# Side-chain replacements in an antibody Fv directed at a MoaD/ThiS family protein

The target was a MoaD/ThiS family protein from Gudongella oleilytica: MKIYVKYLGVMDYDLPLEIIINEGSTIKNLFDEILDDDKELFNSVFLVNNLPASLEQELKEGDTLLILQVLGGG

The starting Fv, with its heavy chain (HC) and light chain (LC) each numbered sequentially, was: VH: QVQLQESGPGLVKPSETLSLTCAVSGYSDSGGYMWGWIRQPPGKGLEWIGSIYLNEIPAYNPSLKSRVTISVDTSKNQFSLKLSSVTAADTAVYYCAGGEVLYVSFDNWGQGTLVTVSS VL: QSVLTQPPSVSAAPGQKVTISCSGSSSVKNMDDGSWYQQLPGTAPKKLIYDVSKRASGIPDRFSGSKSGTSATLGITGLQTGDEADYYCGTALSPYLYVFGGGTKLEIK

The predicted pose of the binder on its target:
Amino acid sequence: MKIYVKYLGVMDYDLPLEIIINEGSTIKNLFDEILDDDKELFNSVFLVNNLPASLEQELKEGDTLLILQVLGGG
Amino acid sequence: QVQLQESGPGLVKPSETLSLTCAVSGYSDSGGYMWGWIRQPPGKGLEWIGSIYLNEIPAYNPSLKSRVTISVDTSKNQFSLKLSSVTAADTAVYYCAGGEVLYVSFDNWGQGTLVTVSS
Amino acid sequence: QSVLTQPPSVSAAPGQKVTISCSGSSSVKNMDDGSWYQQLPGTAPKKLIYDVSKRASGIPDRFSGSKSGTSATLGITGLQTGDEADYYCGTALSPYLYVFGGGTKLEIK
């Protein structure tokens, strides 16, 4: 299934704008498979279609995943 | 449908704190939104003061960061600006604004309120 | 020292077209989040363009946006006297830093 990814943060990740993943994948599965060993992304705020989401949320065809990096203390 | 309106004193003395409130209506707090303050000195351009993401994550213009606080009162559907230690350089029209975090842009703007810093 | 540089003014006749540039300084990585705002005299700004090239609701297709490298461009065709305004570009440099350009006065002559 195809999903769209947007990253709002200061890290220089080489993230594709469009990602093909297995049906039934969660946000956590996406990062475990594609961004191996990068724990900084797990400390981000995630939005799916502009709604707050957890790492355990399943992604669906055409979803937009926004990754907002939380800098300490704001 | 989102409507914003600034309120607060139009005159502030030097060295005091400028305090403004923005009343928000026509918005359901479903997440994914940011609120901001932008100012415009008379005859000059727009200056971003700061924003607050998801009602809890503030971001401030580095040139103002030590003097700025933005906060949200969700029970009143309001957010506020405090700018401490003001000088004449802080005289401006102050706008509150809001937009979706996804696009990081300001969709809805208040009408603006002039704040004059004068003895 | 402006992070986003715009020409102070541009002018054109009714019915013509104009472009307004927004050039990023060396501190600007890209214009992927570029937006454009119109400020009519005596009013609050209004969003015209967001996400580089998407028009805000109710904005006619005579307004267009594009980017190249660290620069953004607003295009306005079929100029009308009601288009006389100040135009600002803006972008997020990071999730925690937003910046406006210095503004461009559009004069219709």

All structures and effects described here were computational predictions of the binding interface, and none was measured.

## 1. HC Ser105Ala

HC Ser105Ala was predicted to leave binding to the target unchanged. Neither serine nor alanine made steady contact with the target from this CDR-H3 position, so the hydroxyl appeared dispensable. The starting design remained the parent sequence.

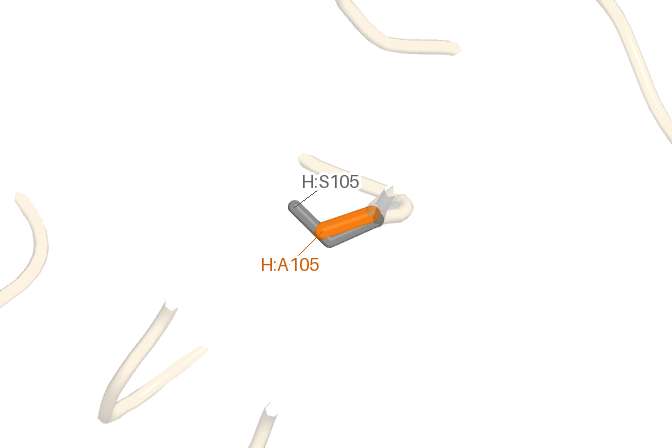
HC Ser105Ala is shown with the old side chain in gray and the new one in orange; target residues, blue in the close-ups, are too distant to appear here. Dashes in these pictures mark polar contacts in a single prediction; the text counts only contacts that most of the models share.

## 2. HC Tyr103Ser and LC Tyr96Val

In silico, HC Tyr103Ser with LC Tyr96Val lowered affinity for the target. In the parent sequence, HC Tyr103 in CDR-H3 only grazed target Lys6, whereas LC Tyr96 in CDR-L3 hydrogen-bonded to the backbone of target Gln69 and Leu71 and lay against Leu71. The mutant could not be placed reliably on the target. Valine lacks the reach and hydroxyl of tyrosine, making the LC replacement a plausible cause, but the two effects were not separated. Neither replacement was kept.

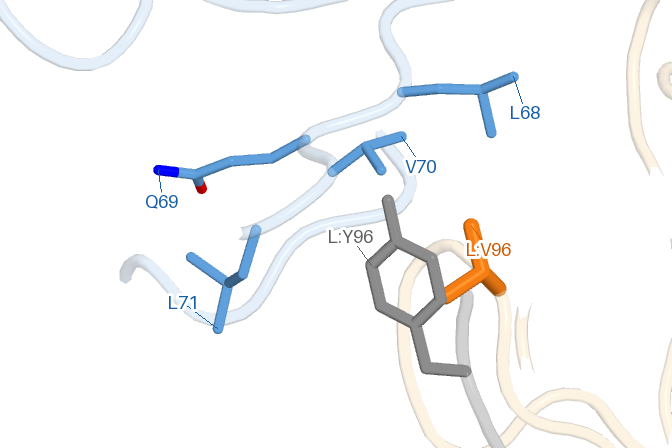
LC Tyr96Val is shown with target Leu68, Gln69, Val70 and Leu71.

## 3. HC Tyr53Leu

With the parent sequence as the baseline, HC Tyr53Leu kept predicted affinity at about the same level. This CDR-H2 tyrosine had no steady target contact, and leucine only brushed target Leu68. Nearby, HC Leu54 gained contact with target Leu47, while LC Pro95 traded target Leu8 for Val10 and Leu71. These shifts brought no net benefit, and the parent sequence was retained.

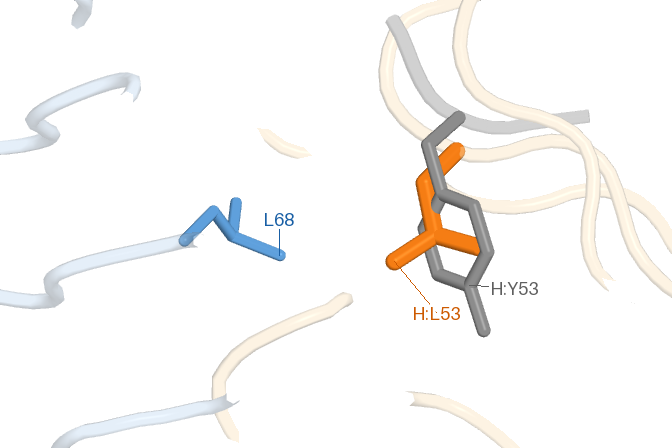
HC Tyr53Leu is shown with target Leu68.

## 4. HC Ile57Leu and LC Tyr96Trp

Our calculations indicated that HC Ile57Leu with LC Tyr96Trp was roughly neutral toward complex formation. In CDR-H2, isoleucine had lightly touched target Val45 and Val70, and leucine grazed only Val45. LC Trp96 lost the tyrosine's hydrogen bonds but rested against target Gln69 and Leu71, and HC Leu54 gained contact with target Leu47. The broad indole ring may have compensated for the missing polar contacts. The pair was not adopted.

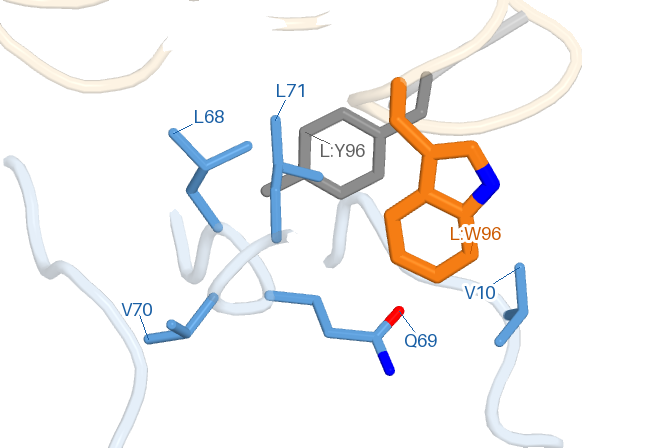
LC Tyr96Trp is shown with target Val10 and Leu68 through Leu71.

## 5. HC Tyr53Ser

When the binder acquired HC Tyr53Ser, the modelled complex became less stable. No dependable pose emerged, and the tyrosine's lack of steady target contacts left the loss unexplained. Since leucine had been tolerated, this position may need nonpolar bulk to support CDR-H2. Tyrosine was retained.

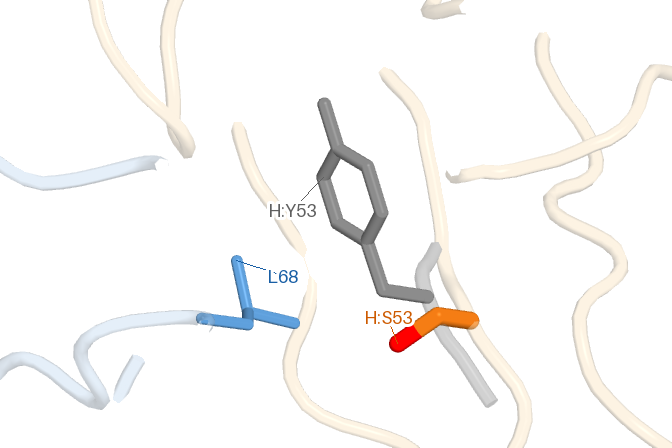
HC Tyr53Ser, laid onto the pose of the parent sequence, is shown with target Leu68.

## 6. HC Leu102Trp

HC Leu102Trp was predicted to strengthen binding to the target. The CDR-H3 leucine had formed a backbone hydrogen bond to target Lys6 and packed against Leu66. Tryptophan preserved both interactions and spread across target Val5, Lys6, Thr64 and Leu65, while HC Leu54 and Ile57 gained contact with target Leu68. The large, flat ring probably covered strand surface that leucine could not reach. This mutant became the parent sequence.

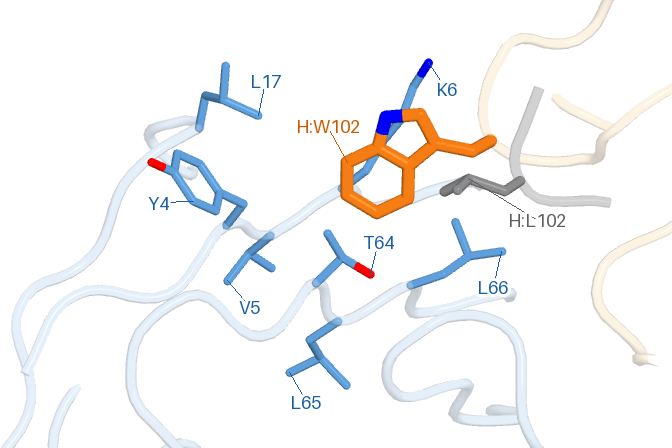
HC Leu102Trp is shown with target Tyr4, Val5, Lys6, Leu17, Thr64, Leu65 and Leu66.

## 7. HC Val101Trp

In silico, HC Val101Trp sharply lowered affinity for the target. Valine at this CDR-H3 position had sat against target Leu66, but the tryptophan mutant had no reliable binding pose. The site probably lacked room for a ring that its immediate neighbor accommodated well. The replacement was discarded.

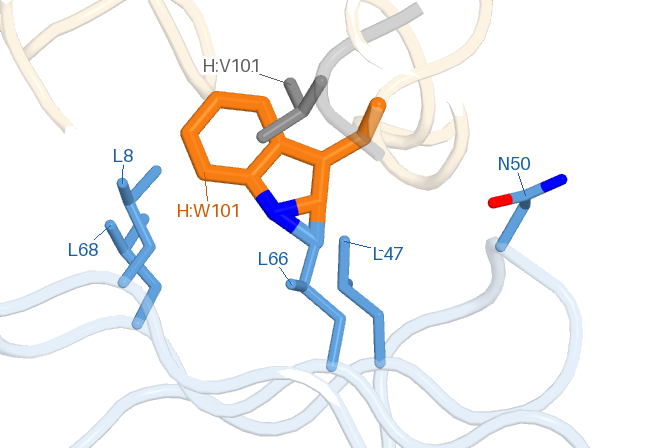
HC Val101Trp is shown with target Leu8, Leu47, Asn50, Leu66 and Leu68.

## 8. HC Leu54Gln and HC Trp102Tyr

Relative to the parent sequence, HC Leu54Gln with HC Trp102Tyr greatly reduced predicted affinity. HC Leu54 had contacted a hydrophobic patch formed by target Val45, Leu47 and Leu68, and HC Trp102 had covered the strands around target Lys6 and Leu66. The mutant's position on the target was uncertain. A polar amide on the patch, a smaller ring on the strands, or both could have been responsible. Neither replacement was carried forward.

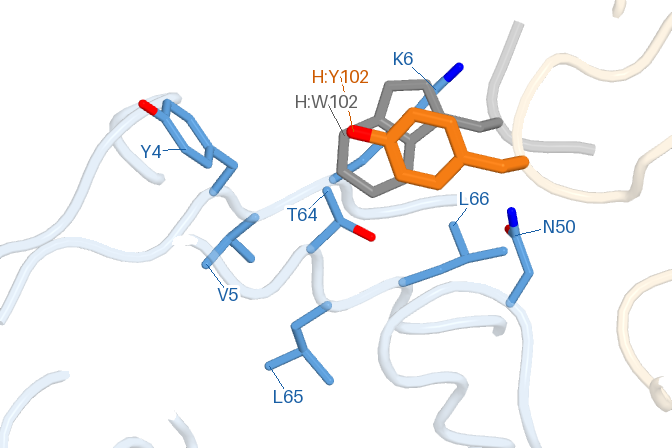
HC Trp102Tyr is shown with target Tyr4, Val5, Lys6, Asn50, Thr64, Leu65 and Leu66.

## 9. LC Ser94Asn

Our calculations indicated that LC Ser94Asn favored complex formation. Serine in CDR-L3 had made no lasting contact, whereas asparagine reached target Val10. Contact with target Leu68 was also gained by HC Tyr53 and lost by HC Ile57. The benefit may have come from the longer side chain meeting the target loop, as no new hydrogen bond to the target appeared. The replacement joined HC Trp102 in the parent sequence.

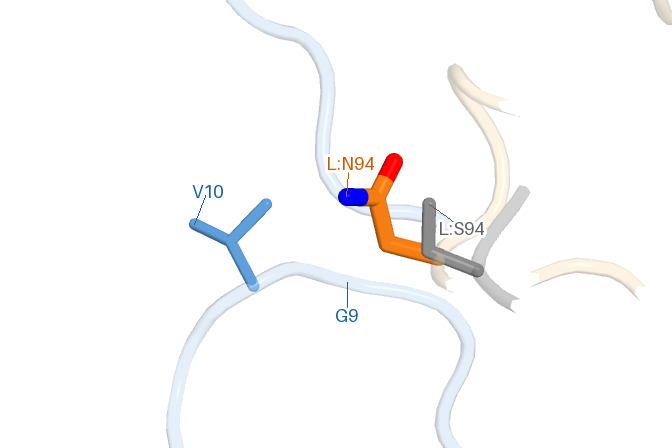
LC Ser94Asn is shown with target Gly9 and Val10.

## 10. HC Val104Met and LC Pro95Met

Once the binder acquired HC Val104Met and LC Pro95Met, the modelled complex was much more stable. HC Met104 in CDR-H3 contacted target Leu8, as valine had. LC Met95 in CDR-L3 kept the proline's contacts with target Leu8, Gly9 and Leu68, added Gln69, and formed a backbone-to-backbone hydrogen bond with Leu8. Replacing proline frees a backbone NH, which may have enabled that bond.

Elsewhere, HC Ile57 reached target Val70, HC Trp102 exchanged target Leu65 for Leu17, and LC Lys29 hydrogen-bonded to the backbone of target Tyr13. HC Tyr53 lost target Leu68, and HC Leu54 lost target Val45. The gain could not be assigned to either methionine alone, and both entered the parent sequence.

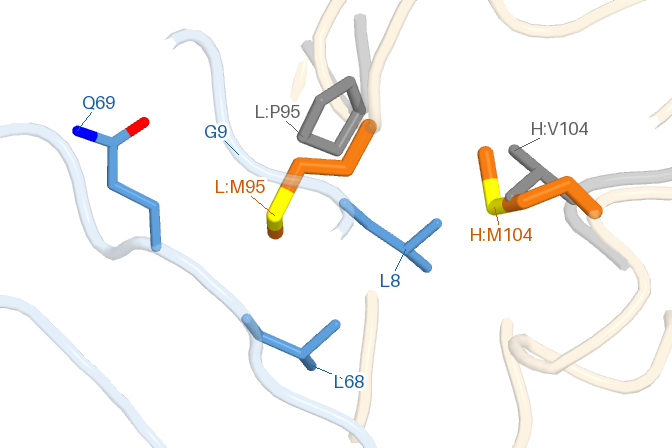
LC Pro95Met and HC Val104Met are shown with target Leu8, Gly9, Leu68 and Gln69.

## 11. LC Lys29Thr

LC Lys29Thr was predicted to leave binding essentially unchanged. The CDR-L1 lysine had formed a salt bridge with target Asp12 and a hydrogen bond to the Tyr13 backbone, and threonine kept neither. Polar contacts exposed to water often contribute little net stability, which may explain the tolerance. Lysine remained in the parent sequence.

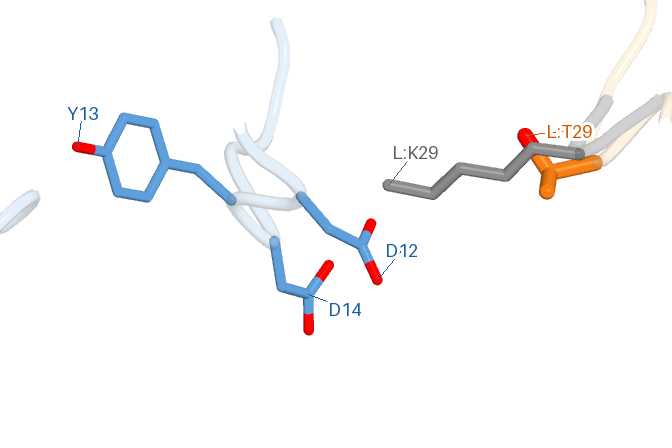
LC Lys29Thr is shown with target Asp12, Tyr13 and Asp14.

## 12. LC Met95Trp

In silico, LC Met95Trp markedly lowered affinity for the target. Tryptophan contacted only target Val10, giving up the methionine's packing and its backbone hydrogen bond with Leu8. HC Ile57, Trp102 and Met104 lost target Val70, Leu17 and Leu8, respectively, although HC Leu54 gained target Val45 and LC Tyr96 gained target Leu8. The rigid ring apparently could not fit where flexible methionine had, and shifted the interface. Methionine was kept.

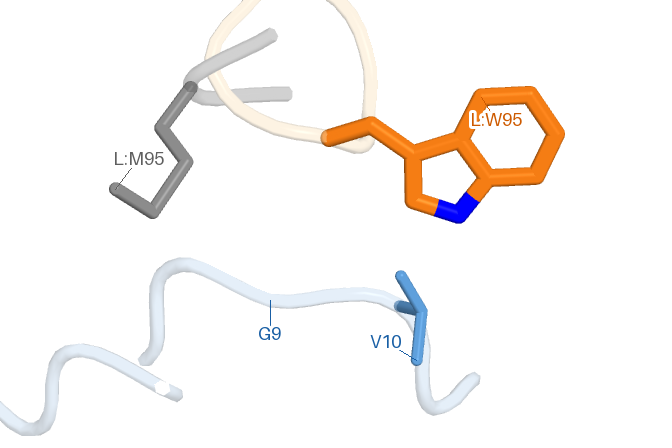
LC Met95Trp is shown with target Gly9 and Val10, with the previous binder laid onto the new pose.

## 13. HC Val101Phe

Against the parent sequence, HC Val101Phe caused a large drop in predicted affinity. Phenylalanine touched target Leu8, Leu47 and Leu68 in addition to the valine's partner, Leu66, while HC Trp102 lost target Leu17. The wider contacts did not explain the drop, but together with the tryptophan result it suggested crowding at position 101. The mutant was set aside.

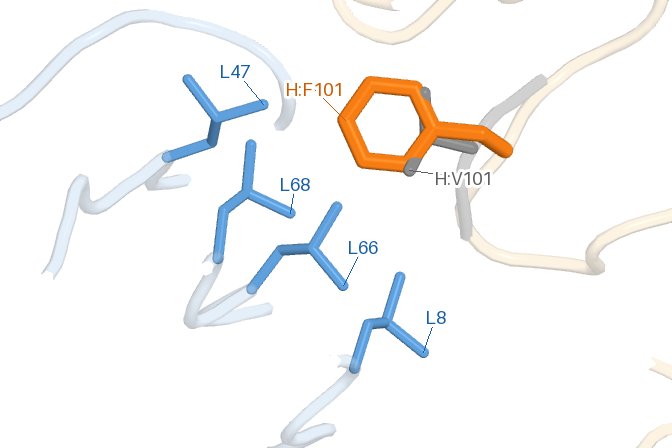
HC Val101Phe is shown with target Leu8, Leu47, Leu66 and Leu68.

## 14. HC Val101Ser

Our calculations indicated that HC Val101Ser was about neutral toward complex formation. Serine only skimmed target Leu8 and Leu66, and HC Leu54 regained target Val45. Because serine was tolerated and both aromatic residues were not, small size appeared to matter more here than hydrophobic contact. Valine stayed in the parent sequence.

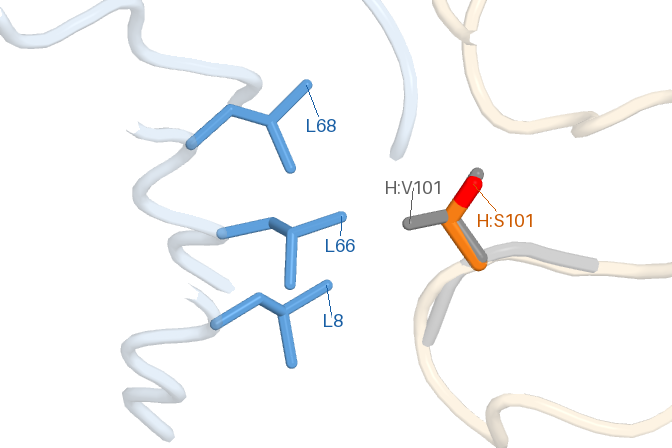
HC Val101Ser is shown with target Leu8, Leu66 and Leu68.

## 15. LC Asn94Tyr and LC Tyr96Phe

When the binder acquired LC Asn94Tyr and LC Tyr96Phe, the modelled complex became far less stable. LC Tyr94 lost the asparagine's contact with target Val10 and only grazed Gly9. LC Phe96, lacking the hydroxyl, made no hydrogen bonds to the target and moved off Leu71 to lie against Leu8, Leu68, Gln69 and Val70. LC Met95 left target Leu8, bonding instead to the Gly9 backbone and touching Val10, and HC Trp102 lost target Leu17. CDR-L3 thus appeared to have slipped along the target, through either replacement or both. Neither was kept.

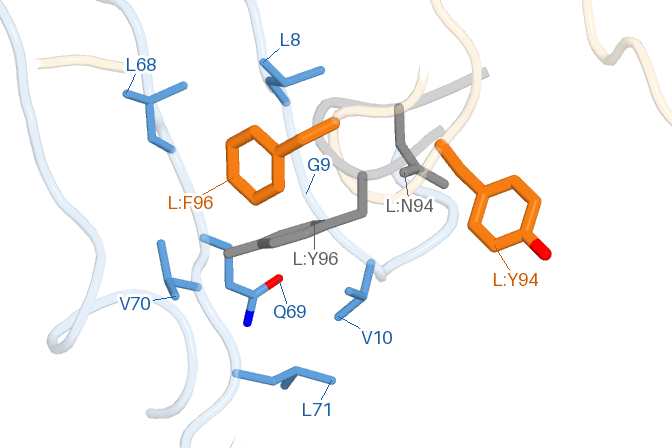
LC Tyr96Phe and LC Asn94Tyr are shown with target Leu8 through Val10 and Leu68 through Leu71.

## 16. LC Tyr96Leu

LC Tyr96Leu was predicted to weaken binding substantially. Leucine contacted target Leu8 and lost all of the tyrosine's interactions with Gln69 and Leu71. LC Met95 lost its backbone bond with target Leu8 and took over target Val10 from LC Asn94, while HC Trp102 exchanged target Leu17 for Leu65. Given the earlier tolerance of tryptophan in a double mutant, a large side chain reaching target Gln69 and Leu71 may have mattered more than the hydrogen bonds themselves. Tyrosine was retained.

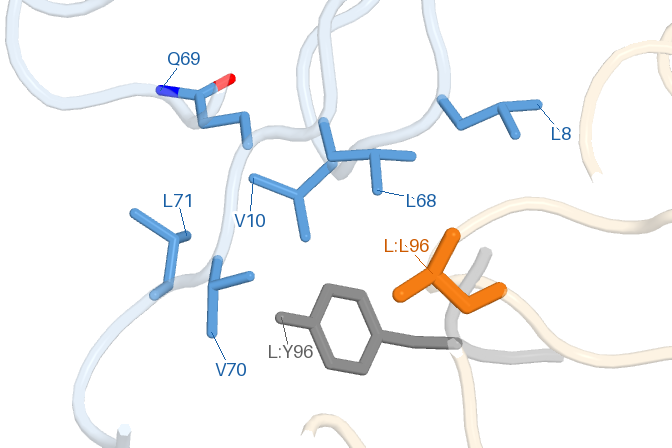
LC Tyr96Leu is shown with target Leu8, Val10 and Leu68 through Leu71.

## Final design and target preferences

The best design was mutant 10, which carried HC Leu102Trp, HC Val104Met, LC Ser94Asn and LC Pro95Met. Its interface was modelled with confidence, and it was predicted to bind far better than the starting Fv.

Its sequence was: VH: QVQLQESGPGLVKPSETLSLTCAVSGYSDSGGYMWGWIRQPPGKGLEWIGSIYLNEIPAYNPSLKSRVTISVDTSKNQFSLKLSSVTAADTAVYYCAGGEVWYMSFDNWGQGTLVTVSS VL: QSVLTQPPSVSAAPGQKVTISCSGSSSVKNMDDGSWYQQLPGTAPKKLIYDVSKRASGIPDRFSGSKSGTSATLGITGLQTGDEADYYCGTALNMYLYVFGGGTKLEIK

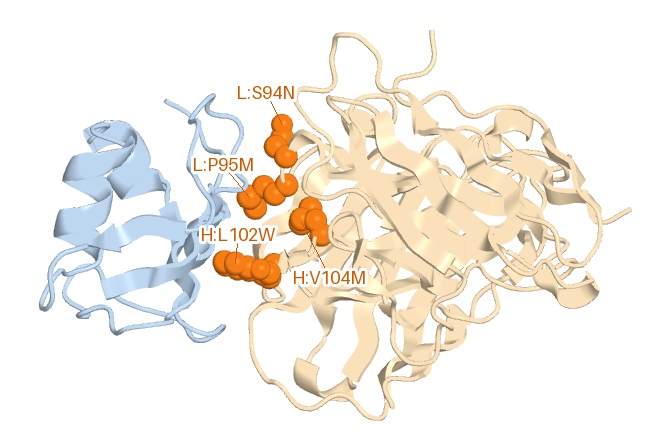
The final complex is shown with the target in pale blue, the binder in pale orange and the side chains that differ from the start as orange spheres.

The predictions favored an interface carried by CDR-H3 and CDR-L3, combining nonpolar packing with backbone hydrogen bonds. In CDR-H3, they favored tryptophan at HC 102, spanning the strands around target Lys6 and Leu66, next to a small residue at HC 101. In CDR-L3, they favored asparagine at LC 94 beside target Val10 and tyrosine at LC 96 against target Gln69 and Leu71, with tryptophan a possible substitute at 96. Methionines at LC 95 and HC 104 were favored as a pair around target Leu8.

HC Leu54 and Ile57 supplied further hydrophobic contacts, and LC Asp33 formed a salt bridge with target Lys6, although none was tested alone. The LC Lys29 salt bridge and the HC Ser105 hydroxyl appeared optional. The predictions argued against aromatic rings at HC 101, tryptophan at LC 95, serine at HC 53, and aliphatic residues such as leucine at LC 96.